User: The target is a bacterial protein containing a polymerase nucleotidyl transferase domain: MNTAVATTEDVLERLRAFKESRQAEYGLSSLGVFGSFAHGQAQEESDVDIVFETTEPNLFRTSRMKQELEELLARRVDVVRLRERMNPRLKRRILQEARYV

The starting design is a 90-residue minibinder: NNDGQLLTKKVILNFLPYMRKQLKKAGFEITKDFDNYLADLAKQIRAESDGPIPKGKMRGVIEVFMKTLPLSKEMQSAIRYLFDTFFAAQ

Here is the predicted structure of the unmutated complex.
């Protein structure tokens, strides 16, 4: 059973391991964290904001990955697929803040 | 809500136009982006194997779908309500 991630480095360490072990299953070309955990402002109840790119976009697979990441990080996780067409404010935030493994 | 409830692809695919219709009736704007993403979701549901899909799995897919779009909190709440009420009636 995993303890809840508390720091940016906790998140990055576990994401690195996740990418190595699950990259093929999810077709991951990138995986990273943004939001409060990316700039050290996470609080006790903060969700972990995850960004990824994939060669095989699929909402069912993304939902399963979200669940696996929630178990891995022991926190609620929001996953966002980085795309050319997406909410411009969110895309700008990701491009500015994301830390990739 | 019974997230263990098993759903068929056909029932799930019927939810999508029902949701769209009810959202429009409630006064929410149905954008071109919404319709494009809804069509993509329908395509992905059709591509799933024909076995039963647990309601909880489908709820997770709907949550990811909503995070893909710029939806108001009110619209997100409406979608969750429609999801629960539609599948409770099945």
């Amino acid at each position: 059973m995993n303890t809840a991630v508390a720091t940016t480095e906790d998140v990055l360490e576990r994401l690195r391991a996740f990418k190595e072990s699950r990259q093929a299953e999810y077709g991951l070309s990138s995986l990273g964290v943004f939001g409060s955990f990316a700039h050290g402002q996470a609080q006790e109840e903060s969700d972990v904001d995850i960004v990824f790119e994939t060669t095989e976009p699929n909402l069912f697979r993304t939902s399963r990955m979200k669940q696996e990441l929630e178990e891995l990080l022991a926190r609620r996780v929001d996953v966002v697929r980085l795309r050319e067409r997406m909410n411009p404010r969110l895309k700008r935030r990701i491009l500015q803040e994301a830390r990739y493994v | 809500n019974n997230d263990g409830q098993l759903l068929t692809k056909k029932v799930i695919l019927n939810f999508l136009p029902y949701m769209r219709k009810q959202l429009k009736k409630a006064g929410f704007e149905i954008t071109k982006d919404f319709d494009n993403y809804l069509a993509d979701l329908a395509k992905q549901i059709r591509a799933e194997s024909d076995g039963p899909i647990p309601k909880g799995k489908m709820r997770g897919v709907i949550e990811v779908f909503m995070k893909t779009l710029p939806l108001s909190k009110e619209m997100q709440s409406a979608i969750r309500y429609l999801f629960d009420t539609f599948f409770a009636a099945q």

Where do they meet?

Expert: The binder's helices 2 and 3 sit against target N58, L59, F60, T62 and S63, and make polar contacts with the target loop carrying R83 and R85. All structures and effects of substitutions described here are computed predictions, not measurements. Each variant is built on the best design so far, the incumbent, and compared with it.

User: Binder L41, in helix 2, rests against target L59. What does L41I do?

Expert: This variant is predicted to bind far worse, so L41 stays. No reliable pose emerges to show new contacts. Isoleucine branches closer to the backbone than leucine, which may spoil the fit against L59.

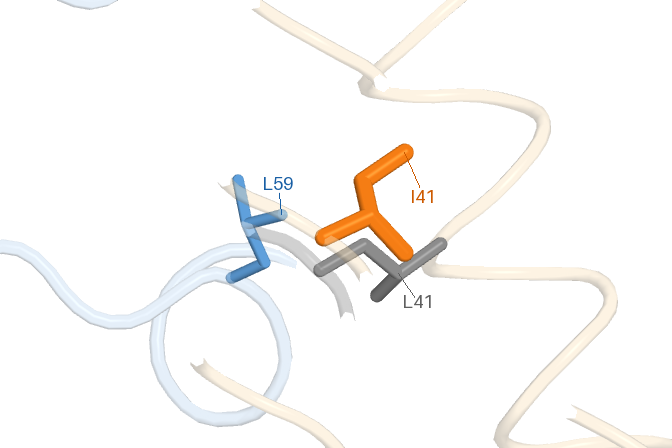
Binder L41I beside target L59, with the old side chain gray, the new one orange and target residues blue. Each close-up shows one of several predicted models, with close polar atoms joined by dashes; only those that persist from model to model count as bonds in the text.

User: Binder E48 lies in a loop and touches target F60. How does E48M fare?

Expert: It is a much poorer predicted binder and is dropped. Methionine often suits an aromatic neighbour, but the complex is too uncertain to explain the loss.

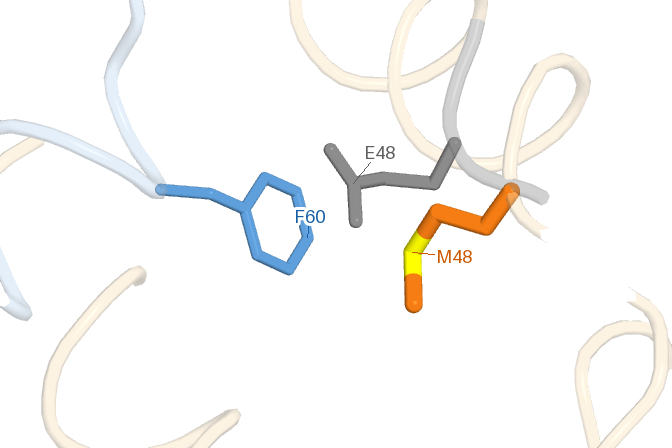
Binder E48M beside target F60.

User: In helix 3, binder V64 contacts target L59, T62 and S63. What about V64S?

Expert: That is expected to be a far weaker binder, and valine remains. Its placement is uncertain, but a small, polar serine probably cannot replace valine's nonpolar packing against the target helix.

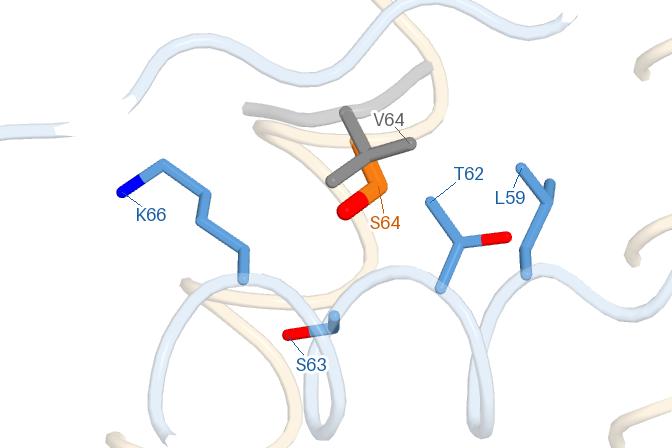
Binder V64S with target L59, T62, S63 and K66.

User: Binder Q44, in helix 2, touches target N58 and L59 and hydrogen-bonds to the L59 backbone. What happens with Q44N?

Expert: The variant is predicted to bind better and becomes the incumbent. N44 keeps the hydrogen bond and the N58 contact, while its packing shifts from target L59 to F60. An amide shorter by one carbon may fit this spot more comfortably.

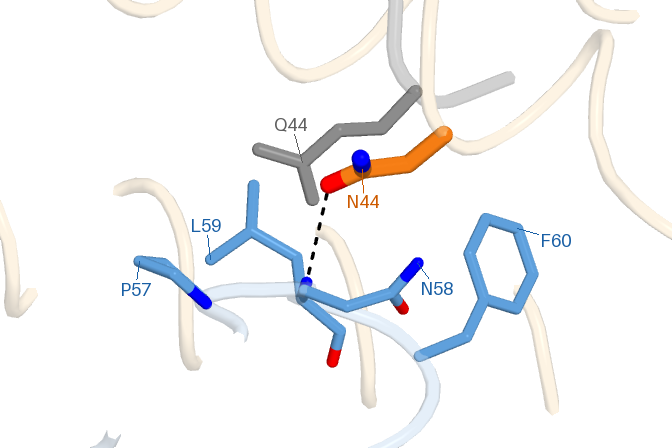
Binder Q44N with target P57, N58, L59 and F60.

User: Suppose binder E48, against target F60, is shortened with E48D?

Expert: Predicted binding is far worse, so E48 stays. There is no dependable pose, but since aspartate keeps the charge, a negative charge alone seems insufficient here.

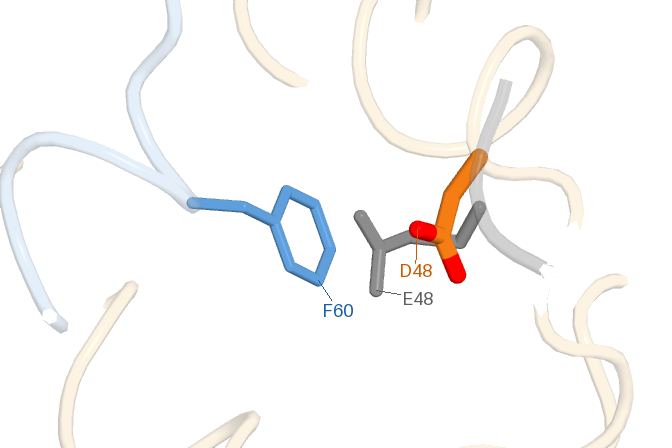
Binder E48D beside target F60.

User: Binder N44 meets target N58, F60 and the L59 backbone. How does N44F compare?

Expert: It is expected to be a much weaker binder and is set aside. The complex cannot be modelled with confidence. Phenylalanine's side chain cannot make the hydrogen bond that both amides offer, and its ring may crowd the site.

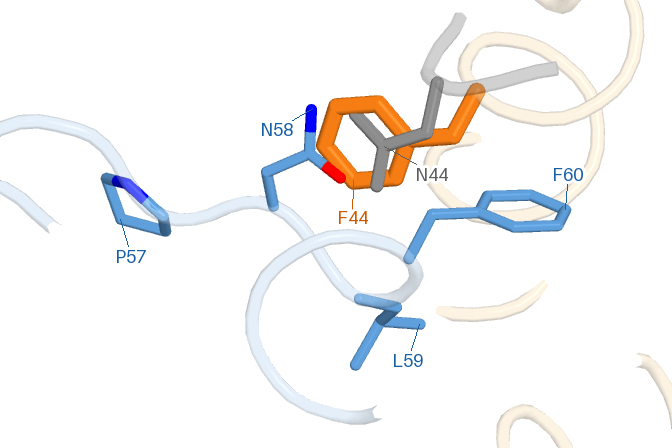
Binder N44F with target P57, N58, L59 and F60.

User: What does L41R do to the binder's leucine contact with target L59?

Expert: It gives a far poorer predicted binder, with no trustworthy pose, and the incumbent stands. A long, charged side chain probably suits this nonpolar contact badly. Together with L41I, this suggests that both leucine's shape and its hydrophobicity matter.

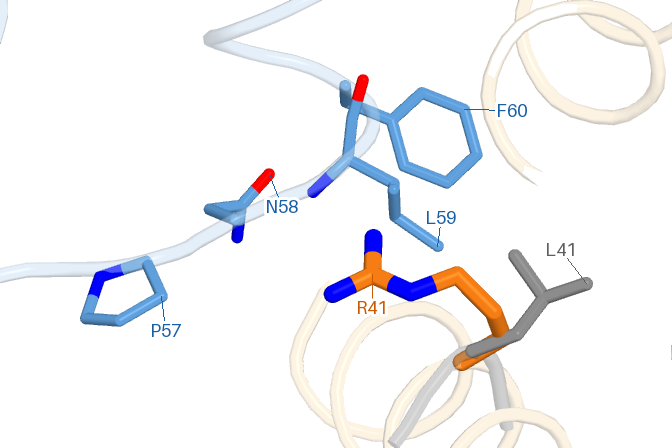
Binder L41R, laid onto the earlier design's pose, with target P57, N58, L59 and F60.

User: And E48A, at the binder glutamate touching target F60?

Expert: This variant is predicted to bind much worse and is not kept. Its pose is unresolved. Alanine may be too short to reach F60, although length alone cannot account for the methionine result.

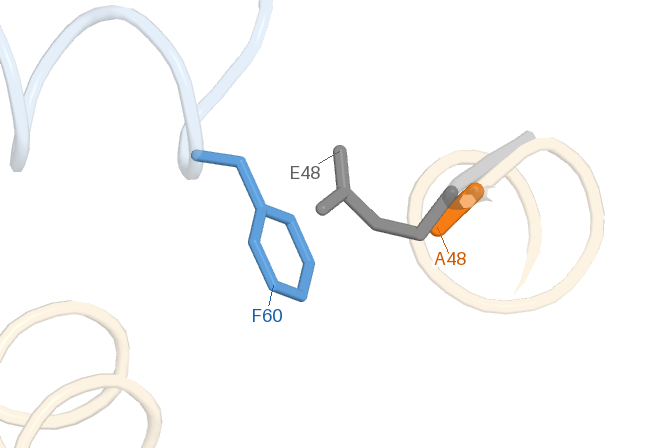
Binder E48A beside target F60.

User: Binder D40, in helix 2, has no consistent contact with the target. What comes of D40L?

Expert: It is expected to be a far stronger binder and takes over as the incumbent. L40 settles against target P57 and L59, plausibly extending the hydrophobic interface where a carboxylate offers little. Elsewhere, binder D33 gains a salt bridge to target R83, binder Y37 a hydrogen bond to target R81, and binder V64 a contact with target V79.

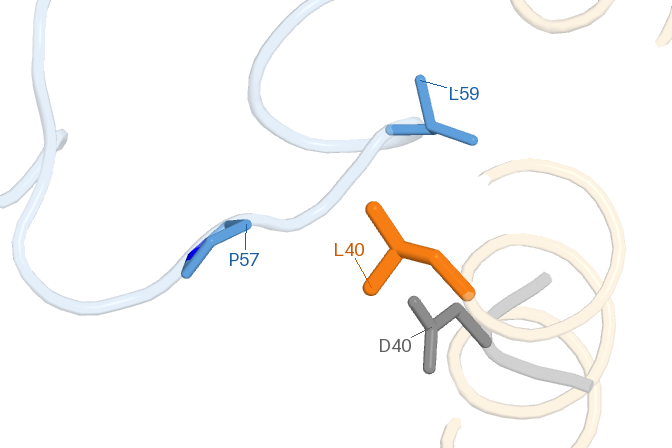
Binder D40L with target P57 and L59.

User: Binder Y37, in helix 2, touches target L59 and R83 and hydrogen-bonds to R81. Binder P70, in a loop, lies against target N87 and L90. What about Y37Q with P70G?

Expert: The pair makes a better predicted binder, and both substitutions carry forward. Q37 retains the R81 hydrogen bond and R83 contact but leaves L59, while G70 trades proline's packing for a backbone hydrogen bond to N87. Glutamine may suit the polar surroundings, or glycine may let the loop adjust, but their contributions cannot be separated.

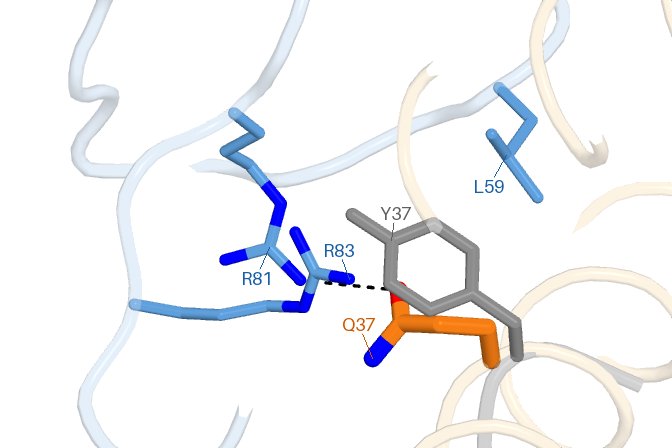
Binder Y37Q with target L59, R81 and R83.

User: Binder L69, in helix 3, only grazes target R83, N87 and L90. What does L69S do?

Expert: Predicted binding is about the same, so the incumbent keeps L69. Serine still brushes R83 and N87, suggesting that this side chain adds little to the interface.

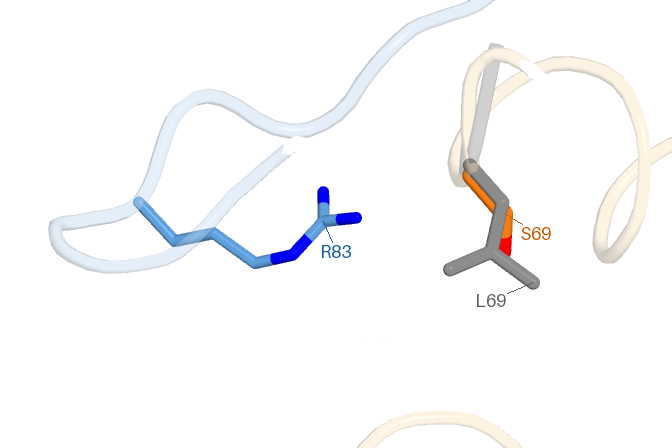
Binder L69S beside target R83.

User: Binder D33, in helix 2, forms a salt bridge with target R83 and touches R85 and M86. How does D33Y fare?

Expert: It is predicted to bind far worse and is discarded. Y33 keeps only the M86 contact. Binder K32 also loses target R85, and binder Q37 loses target R81 and R83. Removing a negative charge beside this arginine-rich stretch is a likely cause.

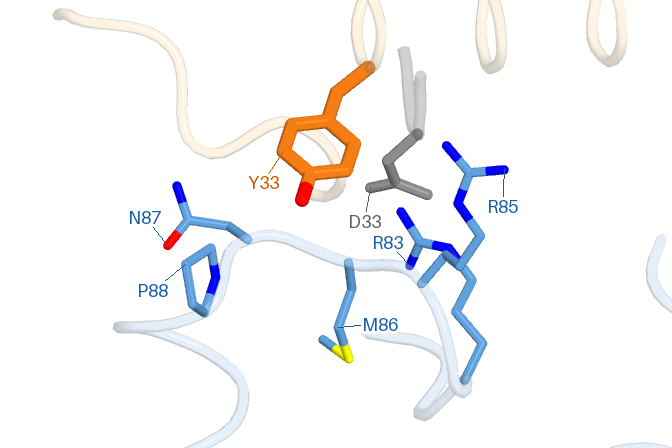
Binder D33Y with target R83, R85, M86, N87 and P88.

User: What if that same aspartate, paired with target R83, undergoes D33E?

Expert: The result is a comparable predicted binder, and D33 stays. E33 preserves the salt bridge and the contacts with target R85 and M86. Binder Q37 again loses its contacts, so the charge pairing appears to matter more than they do.

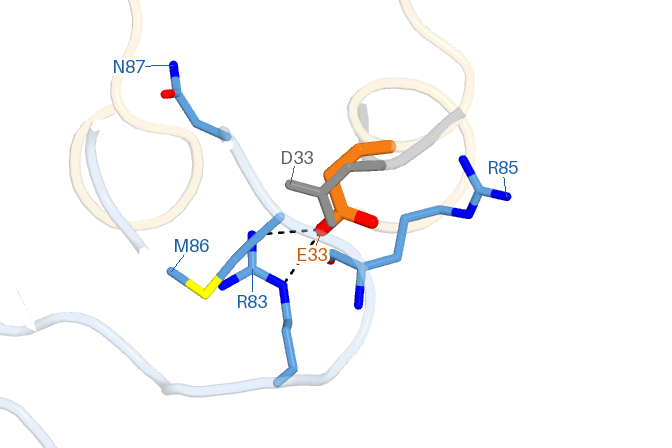
Binder D33E with target R83, R85, M86 and N87.

User: Binder K67, in helix 3, forms a salt bridge with target D78, as binder D33 does with target R83. What about D33M with K67L?

Expert: This is expected to be a much weaker binder, so neither is adopted. M33 still touches target R85 and M86, and L67 touches D78, but both salt bridges disappear, along with the contacts of binder K32 and Q37. Lost charge pairing is a plausible reason, though each substitution's share is unknown.

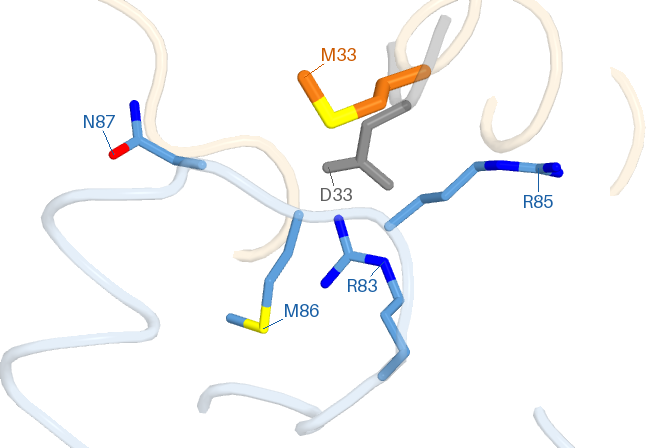
Binder D33M with target R83, R85, M86 and N87.

User: Binder E48 contacts target F60, and binder V64 now meets target T62, S63 and V79. What happens with E48F plus V64I?

Expert: The variant is predicted to bind about as well, leaving the incumbent in place. F48 lies against F60. I64 keeps valine's contacts and adds target L59 and K66, while binder V61 loses L59. Both substitutions may be harmless, or one may offset the other. Glutamate at 48 is thus replaceable in this setting, perhaps because an aromatic ring can also cover F60.

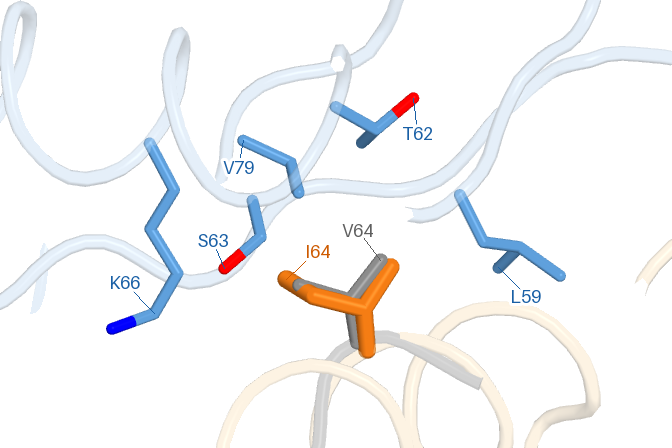
Binder V64I with target L59, T62, S63, K66 and V79.

User: Binder K32, in helix 2, leans on target R85. How does K32E compare?

Expert: It is expected to be a similarly strong binder, and K32 remains. E32 hardly reaches R85 and forms no salt bridge, which may be why reversing the charge brings no gain.

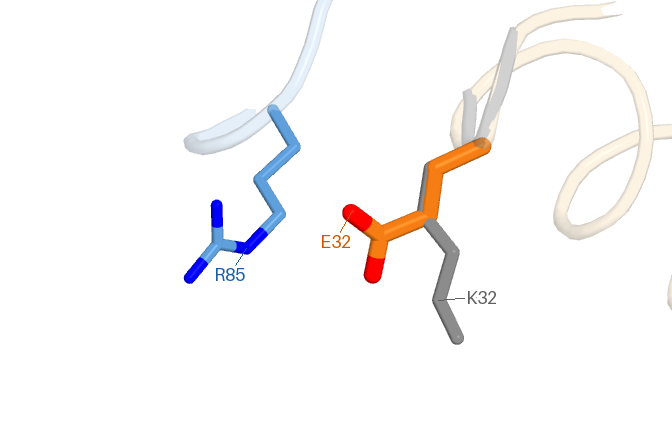
Binder K32E beside target R85.

User: Which design is best overall?

Expert: The incumbent carrying Y37Q, D40L, Q44N and P70G is a far better predicted binder than the start, with a confidently modelled interface. Its sequence is: NNDGQLLTKKVILNFLPYMRKQLKKAGFEITKDFDNQLALLAKNIRAESDGPIPKGKMRGVIEVFMKTLGLSKEMQSAIRYLFDTFFAAQ

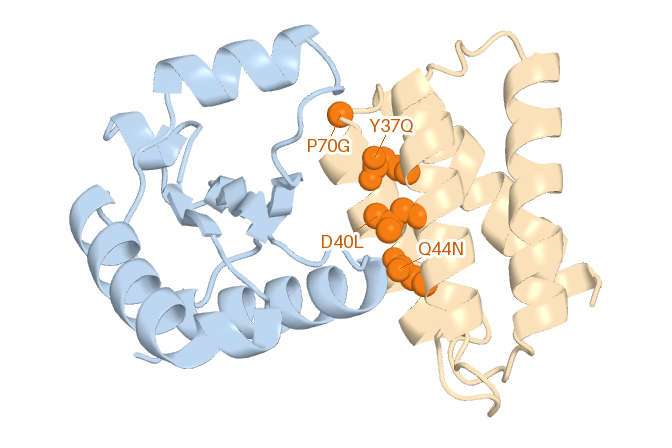
The whole final complex, with the target pale blue, the binder pale orange and side chains that differ from the start as orange spheres.

User: What does this target want from a binder?

Expert: The predictions favor close nonpolar packing around target L59 and F60. Binder L40, L41 and V61 cover L59, while binder I45, E48, I53, K57, M58 and V61 surround F60. Binder position 44 does best with a short amide that hydrogen-bonds to the L59 backbone, and position 64 with a branched hydrophobic side chain against the target helix.

Beside that patch, they favor an acid at binder 33, either aspartate or glutamate, to pair with target R83. Binder K67 pairs with target D78, and binder T68 hydrogen-bonds to target R81 and R83, though no variant isolates either role. Binder Q37 and G70 are favored as a pair, while positions 32 and 69 appear more forgiving.

On the binder, the predictions argue against isoleucine or arginine at 41, phenylalanine at 44, serine at 64, and methionine, aspartate or alanine at 48. They also disfavor giving up the salt bridges for uncharged side chains.